# Binder design review: YCII-related domain-containing protein

Target, a YCII-related domain-containing protein from Actinomycetes: MGTYLVLIYDDETRFADTPPEVMADMHEKHVAFIANNKAAIRGGAQLDTSDTATTIRQTEGGVTVTDGTFLETKEVLGGYYVIEAADYDEALALAKQVPSVYGAVEVWPQREMGPDLQTGQ

Starting minibinder: MRRRRLRRRALRLARREVLRRLRRRAYRFAGYRYDADARILKGVVVVDVDVRLDLDGDGDFDDRRGRIRYGFAYDVDDVDNSDHPPIMAPFSR

Modelled complex:
């Protein structure tokens, strides 16, 4: 049993020109995913637009703070789920149900803590 | 009756959350319309929220730039449990 992040990327600049029925269909697909898989889902949210992100970098001259995402890409992170799955193949099977309009979905295994770090005793 | 109570509770929670988010947004609007519907689907209460903003005070709530949709899913067994927040559907526009 492990924890996985499902990261949803999309081209937000195209949403204003996307027919409203396409946007509504995508919403319903996410709702169906949540309802069908509630036992496996630990969390999820839509993120705000990429221009609301802040990038913080540690440099030799100190900390810099700039508006926007670190990676300047056409597709940006727009939402996520946190899921539990028995293994990576099950996590992929769940993630295949997660749609995006113009982008893609990434699955990232969360690193398990080693035995030396798991005990708080 | 349990279903009706669950839907009413989820509608109240979703409204509270949406109004909190509207208050925290960085842009201005002159007014808003709020519509929501709750349904039970496979053990979750889904609240679909449609917000329409009047961006410039002219009474026009149909500008696509001012339309915001939210989806919240509350576990029917935990809808009254504040320690178990809802899942917000990752696609709301």
């Amino acid at each position: 049993m492990g924890t996985y992040l499902v990261l949803i990327y999309d081209d937000e600049t195209r949403f204003a020109d996307t027919p409203p029925e396409v946007m509504a269909d995508m919403h319903e697909k996410h709702v169906a995913f949540i309802a069908n898989n509630k036992a496996a889902i630990r969390g999820g949210a839509q993120l705000d637009t990429s221009d609301t992100a802040t990038t913080i970098r540690q440099t030799e001259g100190g900390v810099t703070v700039t508006d926007g995402t670190f990676l300047e890409t056409k597709e940006v992170l727009g939402g996520y789920y946190v899921i539990e799955a028995a293994d990576y193949d099950e996590a992929l099977a769940l993630a295949k149900q997660v749609p995006s309009v113009y982008g893609a979905v990434e699955v990232w295994p969360q690193r398990e803590m080693g035995p030396d770090l798991q005990t708080g005793q | 009756m349990r279903r009706r109570r669950l839907r009413r509770r989820a509608l109240r929670l979703a409204r509270r959350e949406v109004l909190r988010r509207l208050r925290r947004r960085a842009y201005r609007f002159a007014g808003y319309r709020y519509d929501a519907d709750a349904r039970i689907l496979k053990g979750v209460v889904v609240v679909d929220v449609d917000v329409r903003l009047d961006l410039d005070g002219d009474g026009d709530f149909d500008d696509r730039r001012g339309r915001i949709r939210y989806g919240f899913a509350y576990d029917v067994d935990d809808v009254d449990n504040s320690d178990h927040p809802p899942i917000m559907a990752p696609f709301s526009r």

All structures and binding effects described here are computed predictions, not measurements.

## Strand 1 and the C-terminal loop

The first variant changes binder Arg39 to Leu in strand 1, where the arginine forms a salt bridge with target Glu28. The predicted effect is that binding gets much weaker. No reliable bound pose emerges, plausibly because leucine cannot supply the charge pairing that helps position the strand.

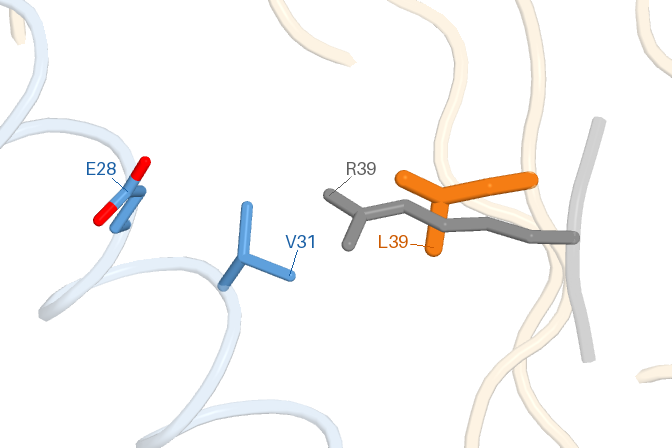
Arg39 to Leu near target Glu28 and Val31, with the old side chain gray, the new one orange and target residues blue. The close-ups each come from a single predicted structure, whose polar contacts are dashed; the text counts only contacts that most of the models share.

Phe91 to Lys replaces a binder loop ring that lies against target Phe15, Met23, Met26, His27, His30 and Val101. In silico, this should lower affinity. The lysine only grazes target Gln46, and binder Met88 loses its backbone hydrogen bond with target Gly44. A long, positive side chain appears ill suited to this pocket.

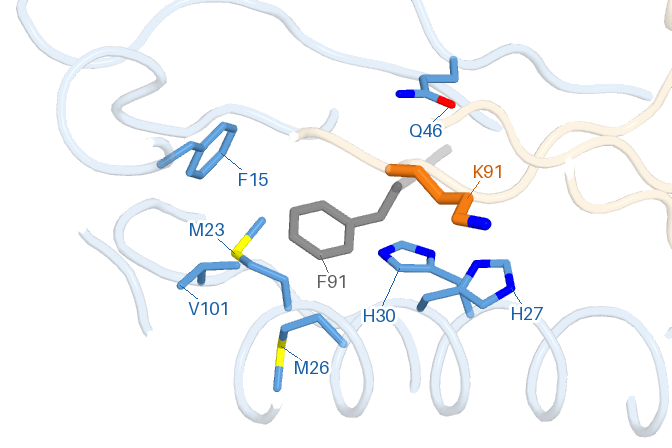
Phe91 to Lys, with target Phe15, Met23, Met26, His27, His30 and Gln46.

The next variant combines Lys42 to Phe, Phe91 to Val and Arg93 to Val, all in binder loops. Lys42 touches target Ala35 and hydrogen-bonds to Asn36, Phe91 fills its pocket, and Arg93 skims target Met23 and Gln46. Once these substitutions are made, the binder is predicted to grip far more loosely than the incumbent, still the starting design. It finds no dependable pose, and no single substitution can be blamed.

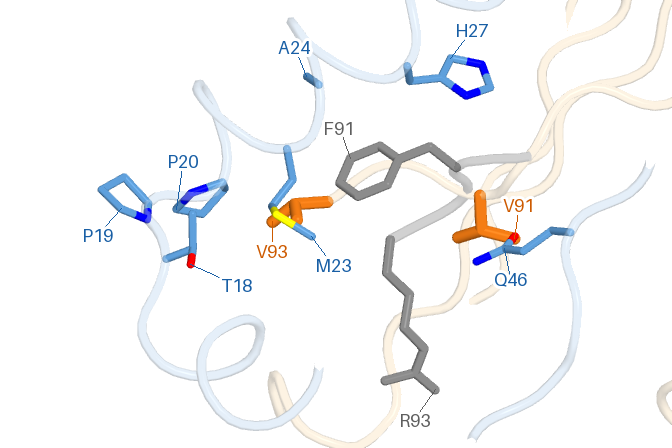
Phe91 to Val and Arg93 to Val, laid onto the earlier pose near target Met23, His27 and Gln46.

Binder Ile87 to Phe enlarges a loop residue resting on target Ile34, Ile41, Gly43 and Gly44. This is expected to weaken the complex. The variant cannot be placed with confidence, and the ring may be too bulky for a site so close to the target's backbone.

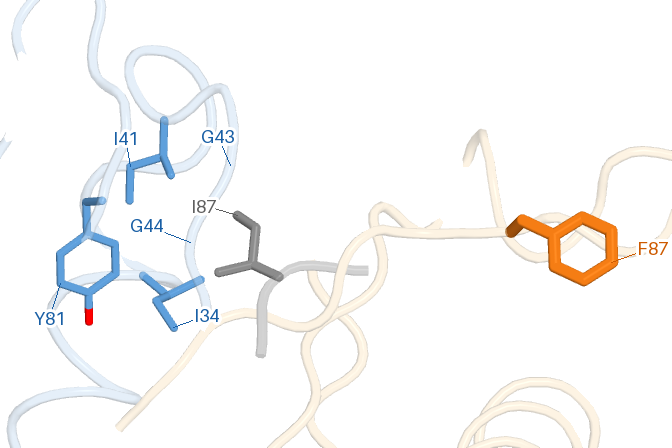
Ile87 to Phe, laid onto the earlier pose beside target Ile34, Ile41, Gly43 and Gly44.

Met88 to Glu alters the neighboring binder residue, which pairs its backbone with target Gly44 and leans on Ala45 and Gln46. The binder carrying it is predicted to outperform the incumbent, and takes its place. Glu88 makes backbone hydrogen bonds with target Gly44 and Ala45, while the backbone of binder Arg69 gains one to target Gln46. The benefit may come from better alignment along the target's strand, since the carboxylate has no evident partner.

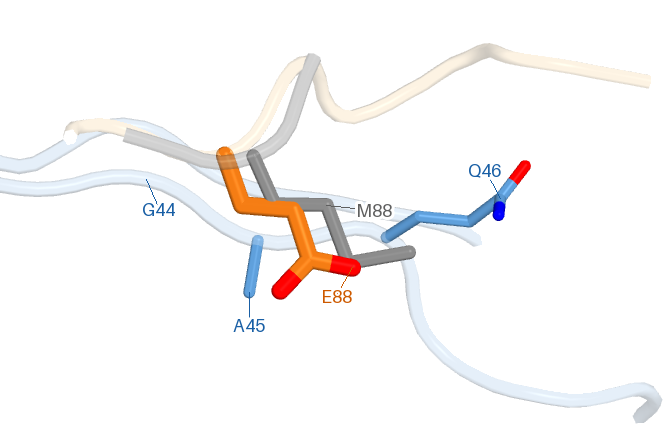
Met88 to Glu beside target Gly44, Ala45 and Gln46.

Ile87 to Phe returns on the Glu88 binder, where the isoleucine contacts target Ile34, Ile41 and Gly43. The predicted effect is much weaker binding. The ring loses target Ile34, and farther along the loop binder Phe91 loses target Phe15. The extra bulk probably shifts the loop as a whole.

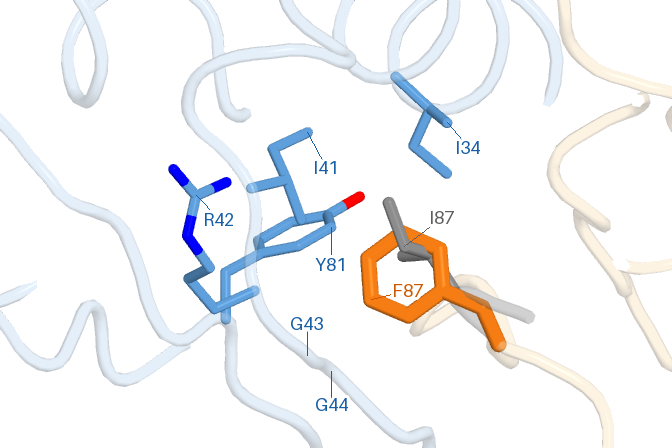
Ile87 to Phe among target Ile34, Ile41, Gly43 and Tyr81.

## The strands and the end of the loop

In binder strand 3, Asp75 to Glu lengthens the side chain that forms a salt bridge with target Lys38. In silico, this should lower affinity sharply. No convincing pose remains although the charge is conserved, which suggests that the reach and geometry of the acid matter.

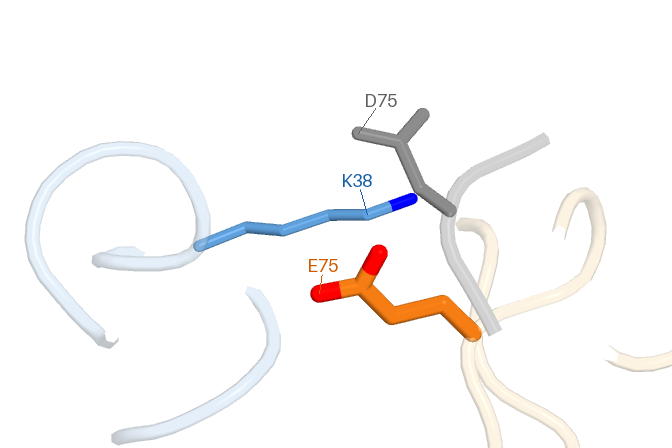
Asp75 to Glu beside target Lys38.

Glu88 to Ser, Ala89 to Gly and Arg93 to Met come together in the binder's loop. Glu88 pairs with the target's strand, Ala89 makes only glancing contacts, and Arg93 now touches target Phe15 and forms a salt bridge with target Asp48. With these changes, the modelled grip is looser than the incumbent's. All the new residues merely brush the target, so the backbone pairing and the salt bridge are gone. Either loss, or glycine's flexibility, could be responsible.

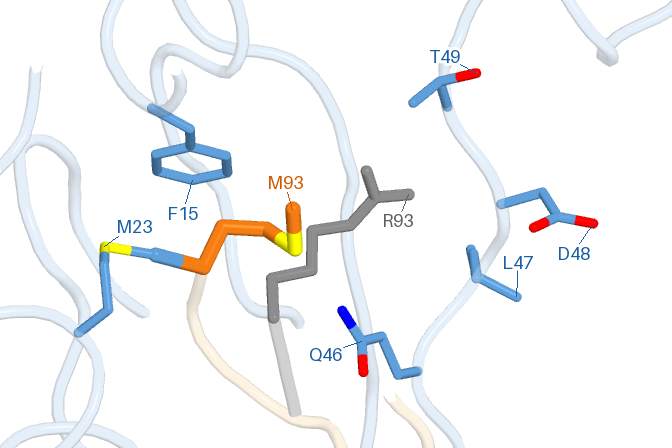
Arg93 to Met near target Phe15, Met23 and Asp48.

Another variant combines binder Met1 to Ser, Ala26 to Gly and Ala73 to Val. The first two sit in loops with no lasting target contact, while Ala73, in strand 3, just reaches target Ile34. The set is expected to strengthen the complex, and all three are carried forward. Val73 settles against target Ile34, although binder Leu41 and Lys42 lose their packing on the target's helix. The added hydrophobic contact is a plausible cause, but no variant isolates it.

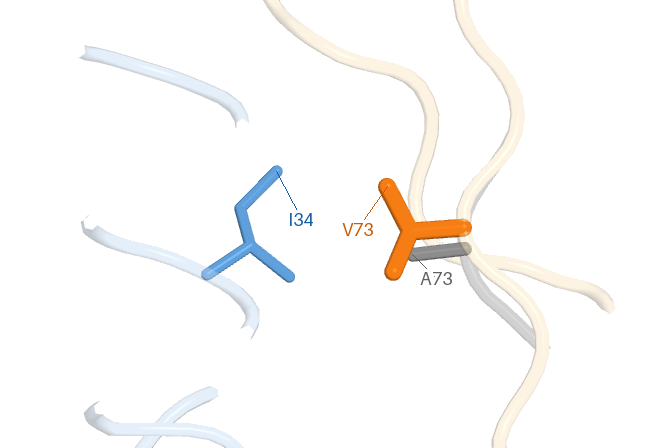
Ala73 to Val beside target Ile34.

Binder Arg39 to Val puts a short, branched side chain in place of the salt-bridge partner of target Glu28. This binder is predicted to fall far short of the incumbent. Val39 makes no sustained contact with the target. As with leucine, the missing charge pair is the probable reason.

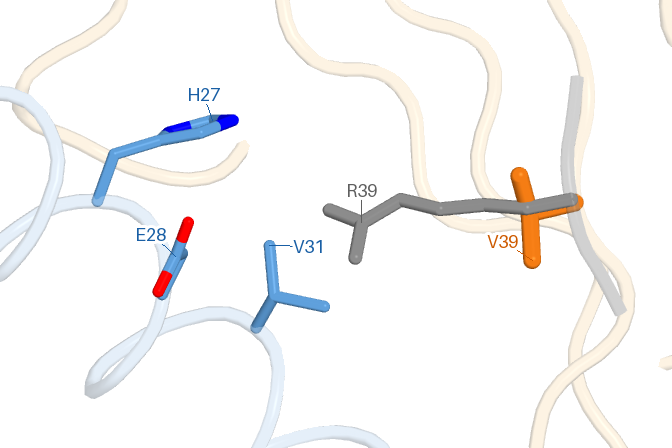
Arg39 to Val near target His27, Glu28 and Val31.

## Along the target's helix and strand

Ala89 to Val enlarges a binder loop residue that only skims target His27, Val31, Ile34, Ala45 and Gln46. The expected effect is stronger binding, and this variant becomes the incumbent. Val89 nestles against His27, His30 and Val31 on the target's helix, apparently filling space that alanine leaves open.

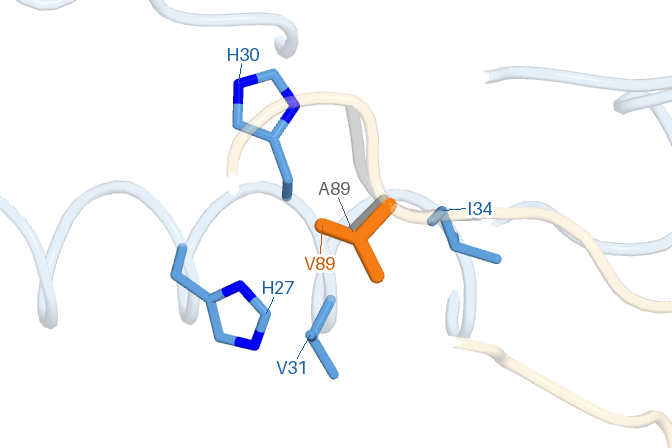
Ala89 to Val with target His27, His30, Val31 and Ile34.

Binder Glu88 to Asn shortens and neutralizes a residue that here pairs with target Gly44 and rests on Ala45. In silico, this should reduce affinity. Asn88 adds hydrogen bonds to the backbone of target Ala45 and Gln46, but binder Arg69 loses its bond to Gln46. That loss, or the missing charge, may outweigh the local gains.

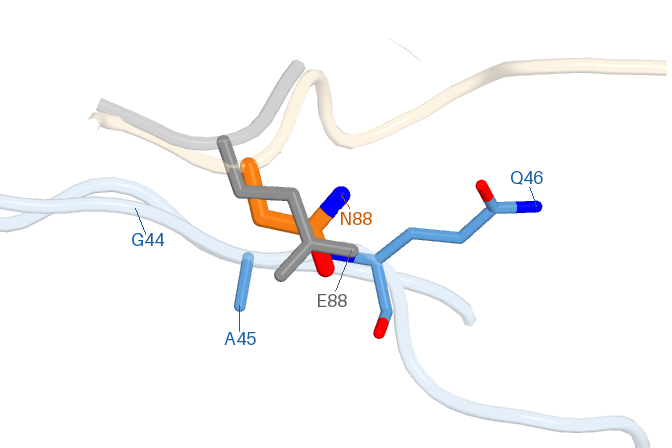
Glu88 to Asn beside target Gly44, Ala45 and Gln46.

In binder strand 2, Asp48 to Thr replaces an acid that hydrogen-bonds to target His27 but lies near the like charge of target Glu28. Once it is made, the binder is predicted to hold the target more loosely. Thr48 keeps the hydrogen bond and adds packing against His27, yet binder Val89 loses target Val31 and binder Phe91 loses its backbone bond to His27. Removing an apparent repulsion may come at the cost of unsettling the loop.

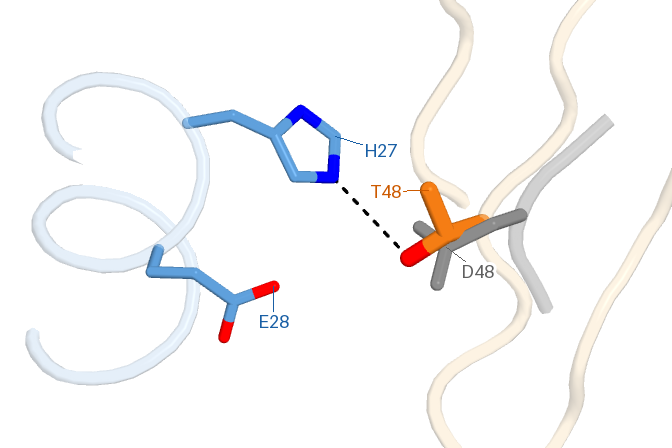
Binder Asp48 to Thr near target His27 and Glu28.

Binder Arg39 to His offers a polar replacement for the arginine paired with target Glu28. It is expected to weaken the complex. His39 has no persistent target contact, although binder Asp77 gains a salt bridge with target Lys38. Histidine, shorter and mostly uncharged, probably cannot stand in for arginine.

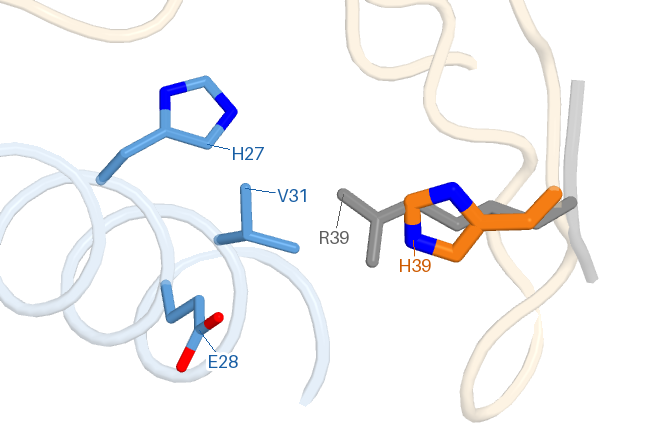
Arg39 to His near target His27, Glu28 and Val31.

Val44 to Ile adds a carbon to a binder strand 2 residue lying on target Ala35. The variant is predicted to roughly match the incumbent, and is not retained. Ile44 also reaches target Lys38, and binder Leu41 and Lys42 regain target Ala35, while binder Phe91 loses target His30. The gains and the loss may cancel.

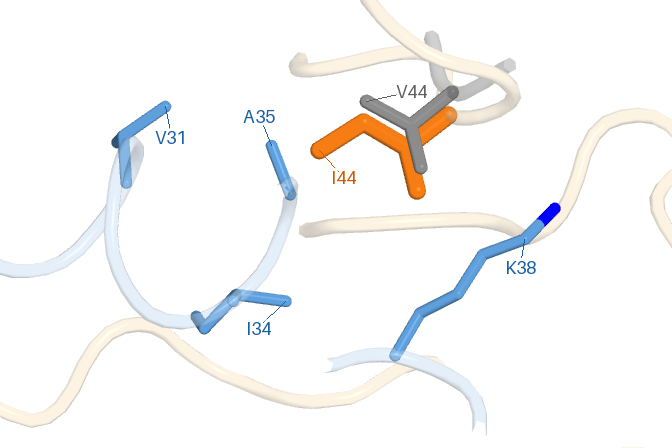
Val44 to Ile with target Val31, Ile34, Ala35 and Lys38.

Binder Glu88 to Tyr places an aromatic ring where the glutamate meets target Gly44 and Ala45. Binding is predicted to get weaker. Tyr88 packs against both and bonds to their backbones, but the link from binder Arg69 to target Gln46 disappears again. As with asparagine, that link or the negative charge seems more valuable than extra local contact.

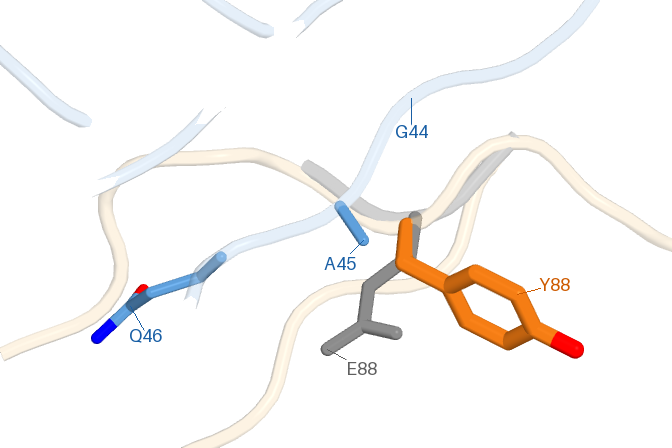
Glu88 to Tyr beside target Gly44, Ala45 and Gln46.

Val89 to Phe further enlarges the binder side chain facing target His27, His30 and Val31. In silico, affinity should drop steeply. The ring keeps those contacts and adds target Ile34, but the backbone bonds from binder Arg69 to target Gln46 and from binder Phe91 to target His27 are lost. It probably overfills the space and displaces the loop.

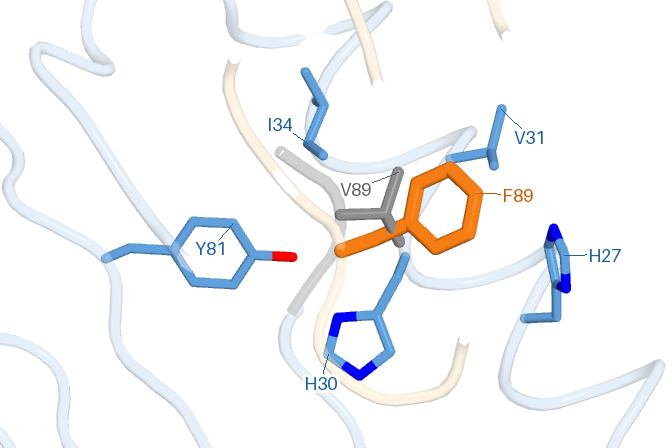
Val89 to Phe among target His27, His30, Val31 and Ile34.

## The pocket around position 91

One variant joins binder Val46 to Ile, Ile87 to Lys and Phe91 to Leu. Val46, in strand 2, touches target Val31; Ile87 covers target Ile34 and Ile41; and Phe91 contacts target Phe15, Met23, Met26, His30 and Val101. Once all three are made, the predicted grip is far looser. Ile46 keeps its contact, but Lys87 retains only target Ile41 and Leu91 only target Met26. Reduced hydrophobic packing in the loop is a reasonable explanation, though the effects cannot be separated.

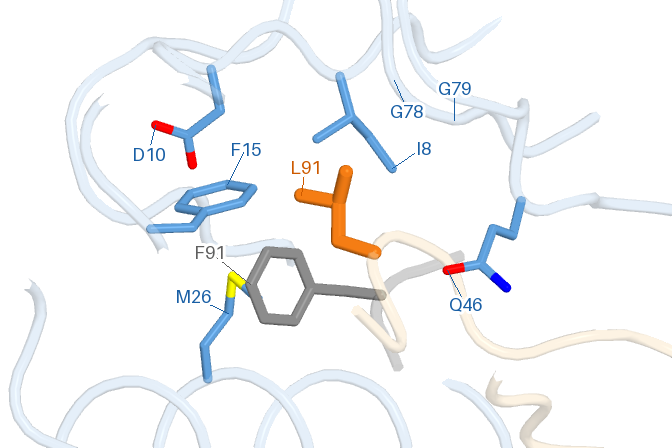
Phe91 to Leu near target Ile8, Asp10, Phe15 and Met26.

Binder Phe91 to Asp puts a small acid in place of the ring in that same pocket. It is expected to leave the complex about as stable, and the incumbent stays. Asp91 lies against target Met26, His27 and His30, and both it and binder Arg93 hydrogen-bond to His27. These polar contacts may compensate for the lost ring, something lysine does not achieve here.

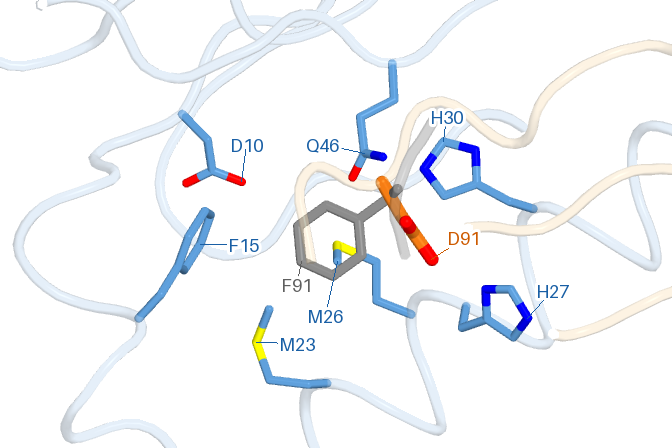
Phe91 to Asp with target Phe15, Met23, Met26, His27 and His30.

## The interface as a whole

The best design carries Met1 to Ser, Ala26 to Gly, Ala73 to Val, Met88 to Glu and Ala89 to Val. It is predicted to bind far better than the starting design, with a confidently modelled interface.

Its sequence: SRRRRLRRRALRLARREVLRRLRRRGYRFAGYRYDADARILKGVVVVDVDVRLDLDGDGDFDDRRGRIRYGFVYDVDDVDNSDHPPIEVPFSR

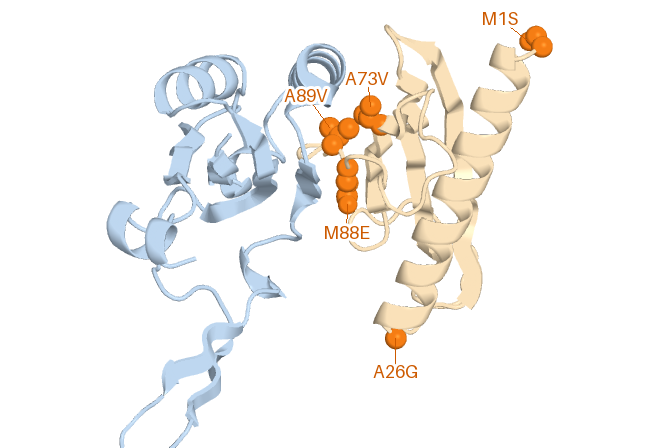
The final complex, with the target pale blue, the binder pale orange and side chains that differ from the start as orange spheres.

The predictions favor a binder whose loop pairs its backbone with target Gly44 and sets moderately sized hydrophobic side chains against the target's helix. That means Ile87 and Val89, with phenylalanine avoided at both. Between them, glutamate is preferred at 88 over methionine, asparagine or tyrosine. Binder Pro90, never varied, sits against target Ile8, His30, Gly79 and Tyr81. Position 91 accepts phenylalanine for packing or aspartate for hydrogen bonding to target His27, while lysine is disfavored.

On the binder's strands, the predictions favor keeping Arg39 opposite target Glu28, Asp75 opposite target Lys38 and Asp48 beside target His27. Even lengthening Asp75 to glutamate carries a large predicted cost. Valine or isoleucine serves at 44, and Val73 against target Ile34 is worth keeping, though its own contribution is untested. In general, the predictions argue against gaining local contacts at the expense of the binder's backbone hydrogen bonds to target Gln46 and His27.